A small serine, set just ahead of a glycine and a run of three lysines, marks this site on a GH-E family nuclease from Clostridium butyricum. Facing it is a 67-residue minibinder with three helices.

Target sequence: MGKAGNKQLVNGPYIKNGKPNGRPAASGKKKLQFEKDVYNDNVDLDGILRDPNTGEVIEWKPGQPRREVVDFGHKSGYSYKEMFNKYKNGDITLNELKDFQTNPDNYRLETPSANRSHKFE

Starting binder: QLSDEEYEKLYIAIARYIYRSDGKEFGISKEEADKSAELEAKEEMKRFTLGEALNVDDIAEDYRALQ

Predicted complex (target, then binder):
Amino acid sequence: MGKAGNKQLVNGPYIKNGKPNGRPAASGKKKLQFEKDVYNDNVDLDGILRDPNTGEVIEWKPGQPRREVVDFGHKSGYSYKEMFNKYKNGDITLNELKDFQTNPDNYRLETPSANRSHKFE
Amino acid sequence: QLSDEEYEKLYIAIARYIYRSDGKEFGISKEEADKSAELEAKEEMKRFTLGEALNVDDIAEDYRALQ
């Protein structure tokens, strides 16, 4: 009965009891390279990093602590929730989910206060 | 295999080397690099303690590259 028709994951990497359980992220050297790639994609030609919503200068560089300084936000049209559901349903592989989450092109840098201001609407 | 405590110690040691070395490109102080390594270790331990040792091979590769 369930042999051919059940494609949904219940437990596995990043999924527990059918729900999100963590999410992919790079570690070590790959993580620092990811930070550099996102920074370089978002810094302007004068070397200034600005919040894309407010224009506020962000004083952060790859390798510095991020807490209370900068958030890595997904760009519009790039949702972990959507990609997680595809993974759960077998529409994409584990590697495809990981590639989505670690692709620097999917992110922008924001201040934490600007990010909080936009979350709850 | 490695315990959670052994993995965390290994990760912090590797991350400190990486952030101190690669952070120089951006003028990062040793204190900032070490703080970043600590914060990153906390995030990595969340992934590890979820029973998902998905980054262990990447960390082993980082360690070998530092030899």

Every structure and outcome here is computed, with nothing measured in a lab. Each variant is built on the baseline, the best design so far, and compared with it. Residues belong to the binder unless marked as the target's.

## Variant 1: S36->T and N55->D

Q: S36, in helix 2, hydrogen-bonds to the backbone of target G63 and Q64. Loop residue N55 bonds to target S27 and the backbone of target A25. Should S36->T with N55->D be a priority to make?

A: No, predicted binding falls. The model cannot place this variant reliably, and either mutation could be responsible.

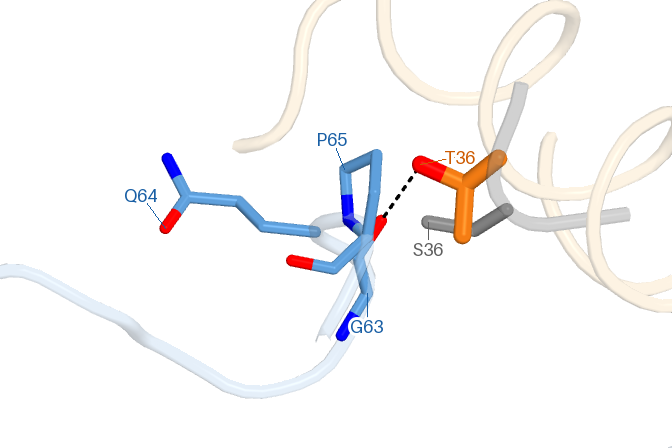
S36->T beside target G63, Q64 and P65, with the old side chain gray, the new one orange and target residues blue. Only one of the repeated predictions is pictured each time, with dashes for its possible hydrogen bonds; the text counts only contacts that most of the models share.

## Variant 2: N55->D

Q: N55 hydrogen-bonds to target A25 and S27. How does N55->D alone bind compared with the baseline?

A: It is predicted to bind more weakly, again with no dependable placement. Aspartate is close to asparagine in shape but lacks its hydrogen-bond donor, which this stretch of target loop probably needs.

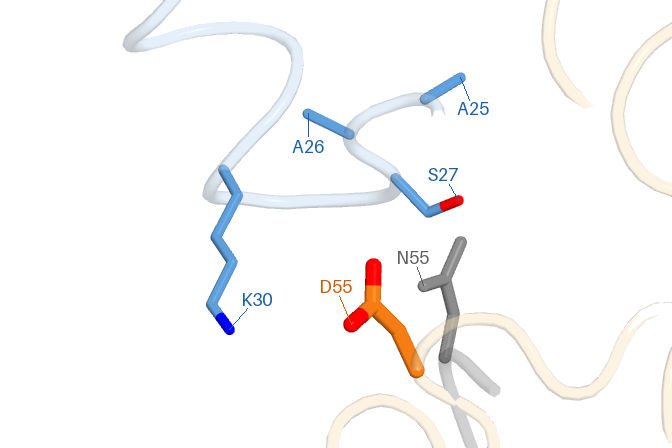
N55->D near target A25, A26, S27 and K30.

## Variant 3: A33->P and D62->N

Q: A33, in helix 2, has no regular target contact, while D62, in helix 3, bonds to the backbone of target K29. With A33->P and D62->N, does binding go up, down or stay flat?

A: Sharply down in the prediction, and the binding position is uncertain. Proline may disrupt helix 2, or the lysine-rich site may favor a negative charge at 62.

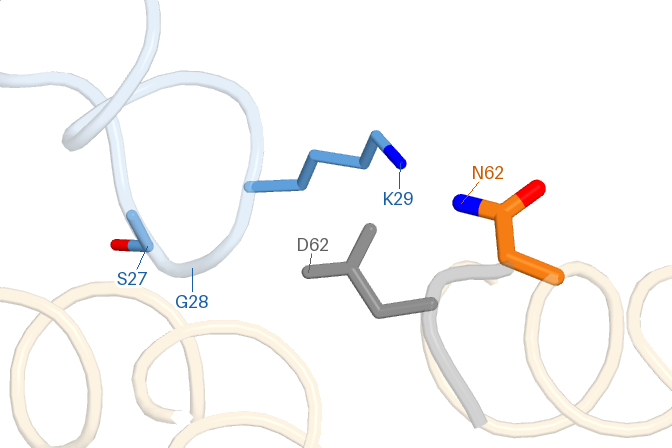
D62->N near target S27, G28 and K29, with the variant laid onto the earlier pose.

## Variant 4: D22->V and S36->T

Q: D22, in helix 1, touches target L32 and forms a salt bridge with target K36. S36 bonds to the backbone of target G63 and Q64. Do D22->V and S36->T leave affinity unchanged?

A: No, predicted affinity increases, and this becomes the baseline. V22 lies against target L32 and P62, and T36 against target Q64 and P65. Elsewhere, the F26 backbone bonds to target K61 and E40 pairs with target K31. Better nonpolar packing plausibly outweighs the lost polar contacts, though neither mutation can claim the gain alone.

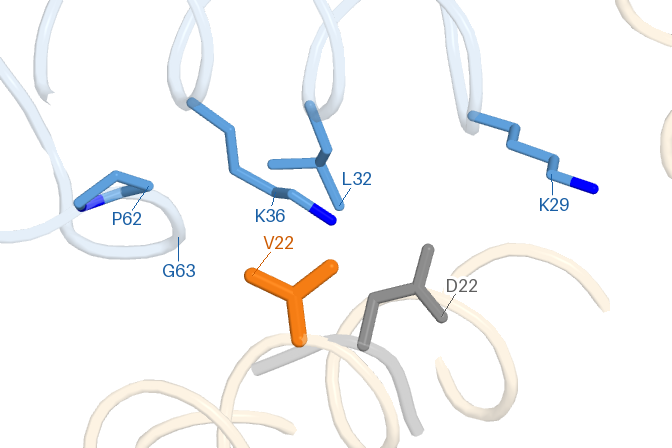
D22->V among target K29, L32, K36, P62 and G63.

## Variant 5: E25->Y

Q: E25, in helix 1, forms a salt bridge with target K36. Is the E25->Y version a better binder than the baseline?

A: No, it is predicted to be much poorer, and no convincing complex emerges. Tyrosine is bulky and neutral, and with D22 already gone, it probably leaves target K36 without an acidic partner.

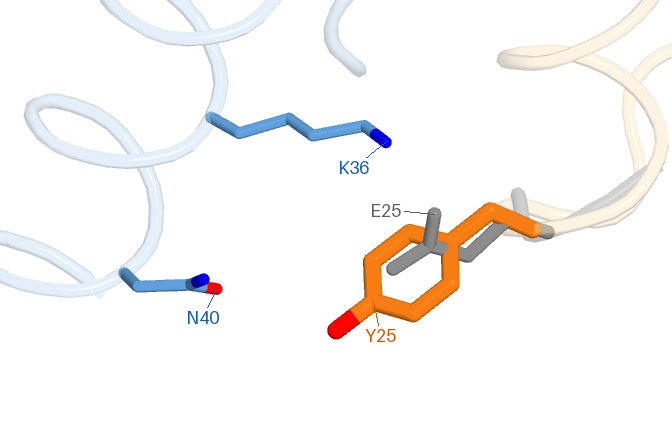
E25->Y beside target K36 and N40.

## Variant 6: V22->M and E25->F

Q: V22 rests on target L32 and P62, and E25 pairs with target K36. Does V22->M with E25->F deserve priority?

A: No, predicted binding falls steeply and the model finds no reliable fit. A second aromatic at 25 fares like the first, consistent with a need for charge there. The longer methionine's share is unknown.

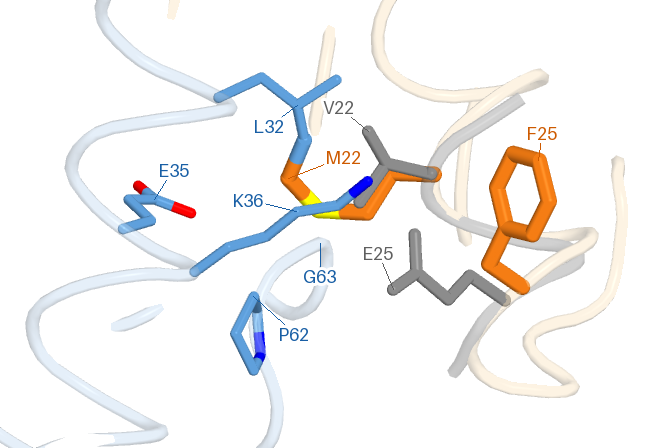
V22->M and E25->F near target L32, E35, K36, P62 and G63.

## Variant 7: E40->V and E44->P

Q: E40 and E44, in helix 2, both form salt bridges with target K31. E44 also touches target S27 and bonds to the backbone of target G28. How does E40->V with E44->P compare with the baseline?

A: It is expected to bind far more weakly, with no trustworthy placement. Target K31 loses these acidic partners and the helix acquires a proline, so both charge and fold may suffer.

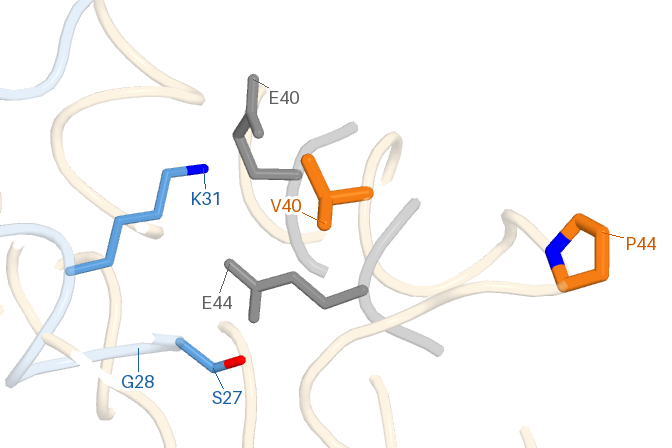
E40->V and E44->P near target S27, G28 and K31, with the variant laid onto the earlier pose.

## Variant 8: Y11->F

Q: Y11, in helix 1, only grazes target S27 and G28 in the baseline. Up, down or flat for Y11->F?

A: Predicted binding is far down. F11 makes no lasting target contact, V22 leaves target P62, and E44 loses its bonds to target G28 and K31. The missing hydroxyl, which can reach the backbone of target G28 in the starting design, may help organize this region. The faint direct contact does not explain so large a drop.

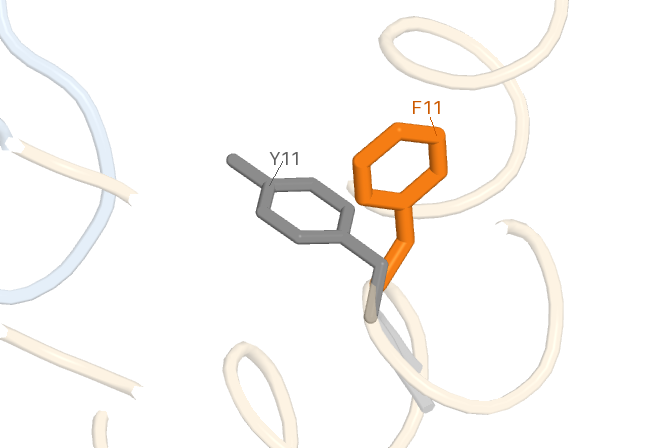
Y11->F, with the old binder laid onto the new pose and no target residue close enough to draw.

## Variant 9: E52->M and A53->P

Q: E52 and A53 sit in the loop before helix 3, and neither holds a steady target contact in the baseline. Is affinity the same after E52->M and A53->P?

A: No, computed affinity rises, and both mutations are carried forward. M52 meets target N21 and G22, while P53 rests against target Y14 and N21. The binder shifts, bringing Y19 to target G28 and moving V22 from target L32 to target K29. Proline may stiffen the loop and suit the tyrosine ring, but its effect is not isolated.

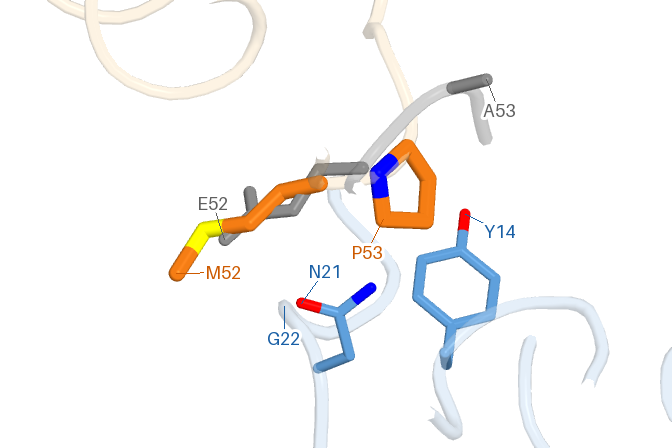
E52->M and A53->P near target Y14, N21 and G22, with the old binder laid onto the new pose.

## Variant 10: V22->T and D58->M

Q: V22 now touches target K29. D58, in helix 3, bonds to the backbone of target S27 and pairs with target K30. Does V22->T with D58->M make a better binder?

A: No, the prediction is much poorer, and the binder finds no clear position. Methionine cannot replace the polar bonds of D58, and threonine adds a hydroxyl to a nonpolar contact. Either could account for the loss.

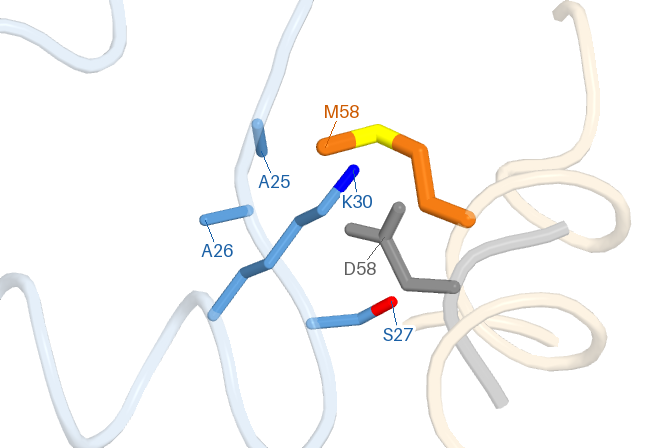
D58->M near target A25, A26, S27 and K30.

## Variant 11: N55->D

Q: In the current baseline, N55 hydrogen-bonds to target S27. Is N55->D worth prioritizing in this setting?

A: No, predicted binding falls a long way. D55 only brushes target S27, and the binder shifts, losing the Y19 bond to target G28. Regaining the salt bridge between E25 and target K36 does not compensate. The drop in both backgrounds suggests that 55 needs its neutral amide, despite the lysines nearby.

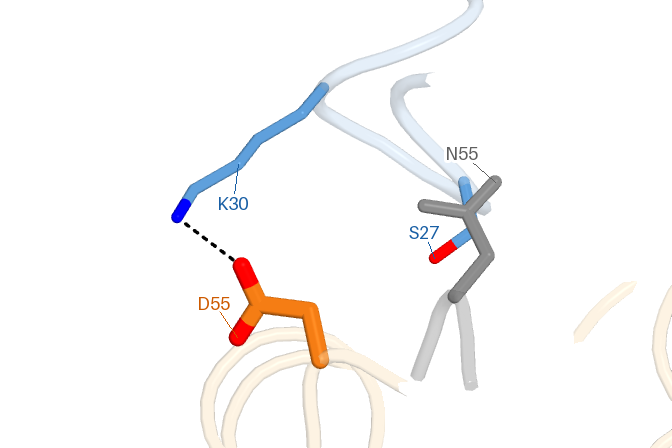
N55->D near target S27 and K30, with the old binder laid onto the new pose.

## Variant 12: T36->Q and M52->E

Q: T36 now bonds to the backbone of target G63, and M52 touches target N21 and G22. How does T36->Q with M52->E bind relative to the baseline?

A: It is predicted to bind about equally, so the baseline stays. Q36 keeps the backbone bond and adds one to target K31, while E52 touches the same residues as methionine. Both positions appear tolerant, hinting that P53 matters more than M52, although opposing effects could cancel here.

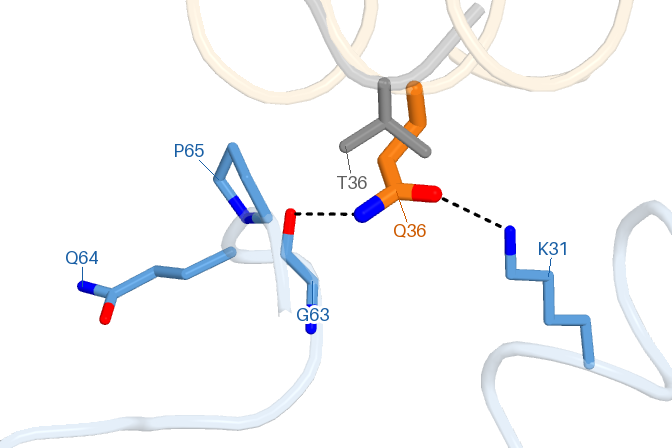
T36->Q near target K31, G63, Q64 and P65.

## Variant 13: E40->D

Q: E40, in helix 2, currently hydrogen-bonds to target S27. Does E40->D send binding up, down or leave it flat?

A: Up, by prediction, and this is the new baseline. D40 forms a salt bridge with target K31, and I18 settles against target G28, K29 and L32, while Y19 loses its bond to target G28. The shorter side chain probably holds the same charge in a better place for the lysine.

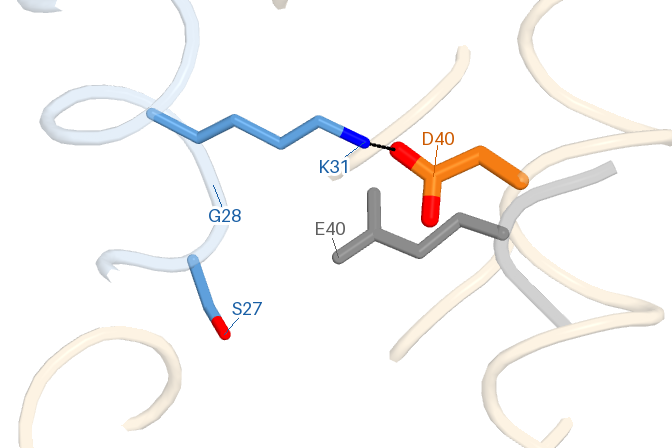
E40->D beside target S27, G28 and K31.

## Variant 14: F26->H and L39->R

Q: F26, in helix 1, nestles among target K36, Y39, K61 and P62. L39, in helix 2, touches target P65. Is affinity intact after F26->H and L39->R?

A: No, predicted affinity drops heavily, leaving no credible arrangement. Histidine is smaller and more polar than phenylalanine and may fill that hollow poorly. Arginine also brings positive charge to an already basic site.

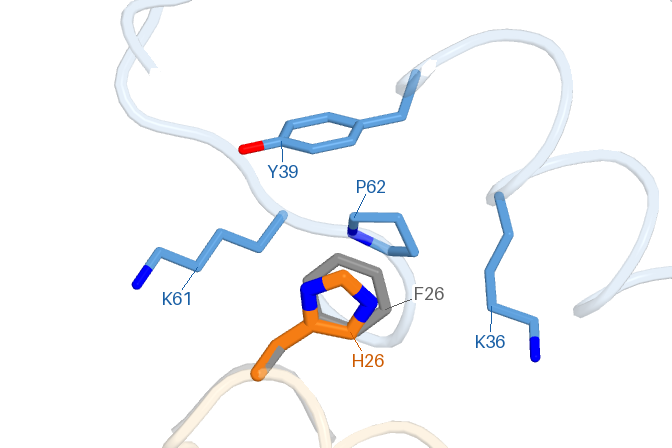
F26->H among target K36, Y39, K61 and P62, with the variant laid onto the earlier pose.

## Variant 15: Y17->A

Q: Y17, in helix 1, makes no consistent contact with the target. Is Y17->A an improvement on the baseline?

A: No, they are predicted to be on par, and Y17 stays. A17 is also out of contact, and N55 gains a bond to target S27 as D58 loses one. The large ring seems unnecessary for this interface.

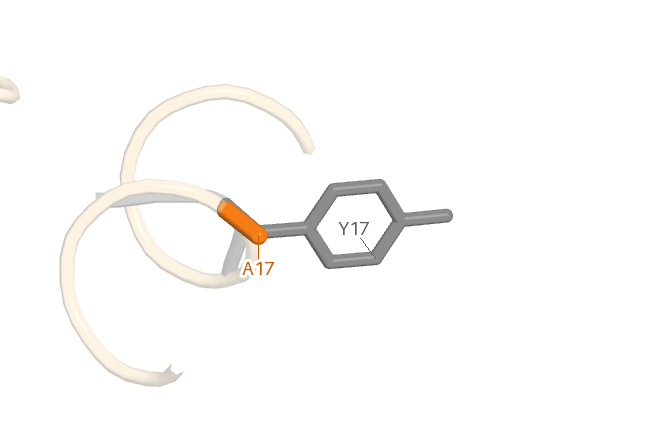
Y17->A, with no target residue close enough to draw.

## Variant 16: L39->D

Q: L39 lies against target P65. Should L39->D move up the list of binders to make?

A: There is no particular reason, as predicted binding is about the same, and L39 stays. D39 only skims target P65 and R67, while Y19 and V22 gain contacts and I18 loses some. The leucine looks dispensable. That points toward F26->H in variant 14, though arginine at 39 could be harmful where aspartate is not.

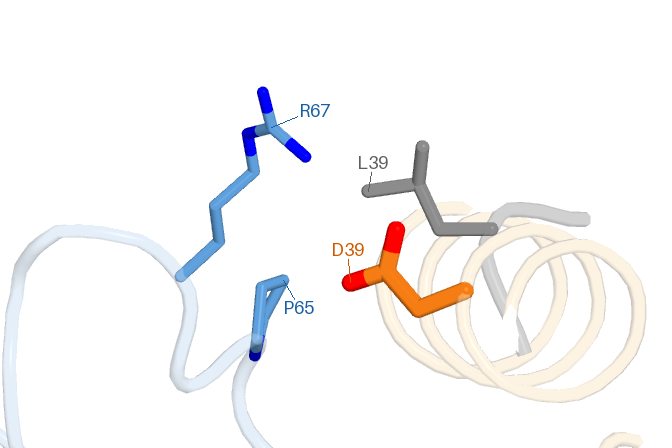
L39->D near target P65 and R67.

## Variant 17: D40->S

Q: D40 forms a salt bridge with target K31. How does D40->S bind compared with the baseline?

A: It is predicted to bind far more weakly. S40 still hydrogen-bonds to target K31, but has no charge. This single mutation suggests that the lysine needs a carboxylate here, and that a short polar side chain is not enough.

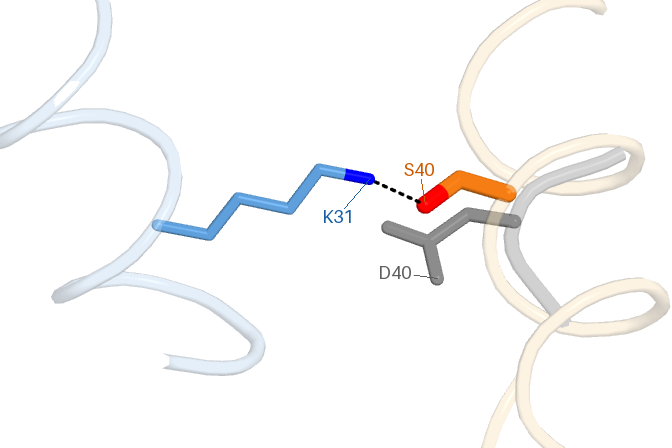
D40->S beside target K31.

## Variant 18: D58->N and I59->F

Q: In helix 3, D58 pairs with target K30 and bonds to the backbone of target S27, which I59 also touches. Up, down or flat for D58->N with I59->F?

A: Well down in the prediction. N58 bonds to target S27 but loses the salt bridge. F59 spreads over target S27 and G28, and I18 loses its hold on target G28, K29 and L32. Lost charge would fit variant 10 as well, but crowding by the ring is also plausible.

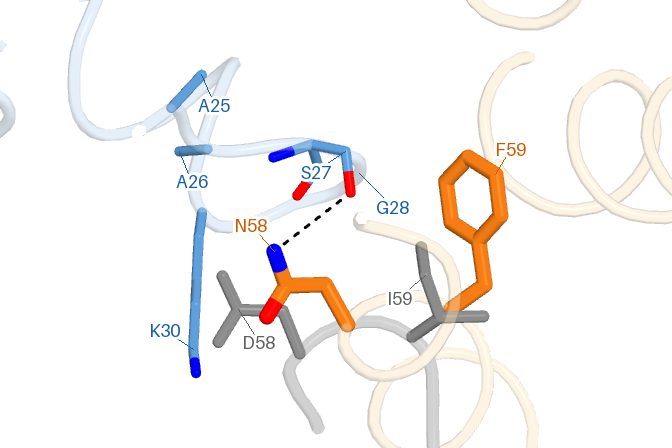
D58->N and I59->F near target A25, A26, S27, G28 and K30.

## Variant 19: I28->A and D40->W

Q: Loop residue I28 lies against target G63 and Q64, and D40 pairs with target K31. Do I28->A and D40->W preserve affinity?

A: No, predicted affinity falls sharply, and the model cannot settle on a complex. Tryptophan swaps the charge at 40 for bulk, while alanine probably leaves a gap against the target loop. The serine result suggests that losing D40 could be enough.

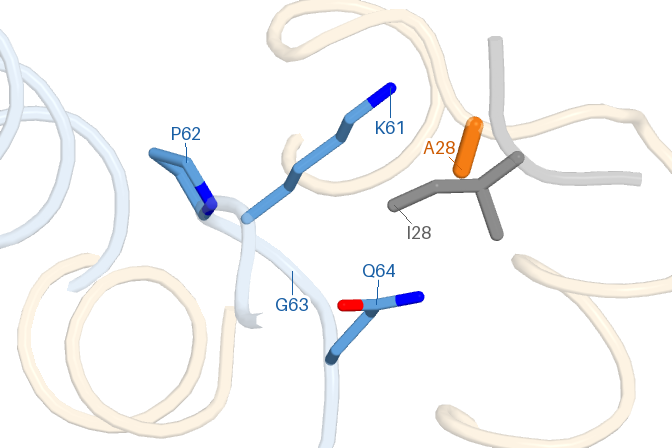
I28->A near target K61, P62, G63 and Q64, with the variant laid onto the earlier pose.

## What the target wants

The best design is variant 13, carrying D22->V, S36->T, E40->D, E52->M and A53->P. It is predicted to bind far better than the start, with a confidently modelled interface.

Final binder: QLSDEEYEKLYIAIARYIYRSVGKEFGISKEEADKTAELDAKEEMKRFTLGMPLNVDDIAEDYRALQ

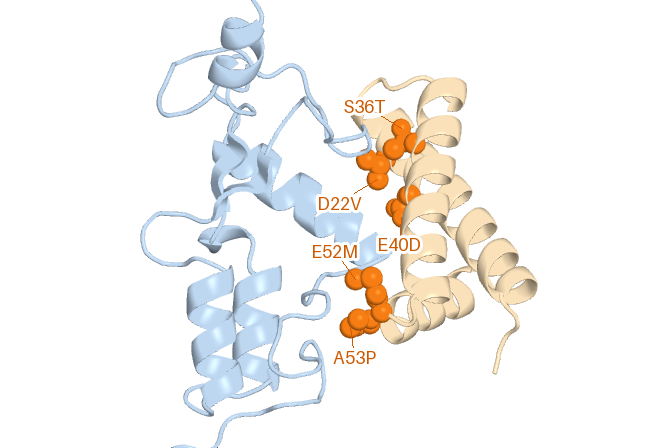
The final complex, with the target pale blue, the binder pale orange and the side chains that differ from the start as orange spheres.

The predictions favor well-placed acids facing the target's lysines: E25 for target K36, D40 for target K31, and D58 and E61 for target K30, with D62 at the backbone of target K29. Single mutations support 25 and 40, where aspartate does better than glutamate. Evidence for 58 and 62 comes only from paired mutations, and 61 is untested. At 55, beside target A25 and S27, the neutral amide is preferred, and Y11 should keep its hydroxyl despite making little contact.

Nonpolar side chains carry much of the rest. I18, Y19 and V22 cover target L32, F26 sits among target K36, Y39, K61 and P62, and I28 and T36 line the target loop from G63 to P65. I59 meets target S27, and P53 meets target Y14. Their individual contributions are not separated. Positions 17 and 39, and probably 36 and 52, allow some latitude.

The predictions argue against aromatics at 25, uncharged residues at 40, aspartate at 55 and phenylalanine at 11. More tentatively, they discourage removing the charge at 58 or 62, making 26 more polar, or placing proline inside helix 2.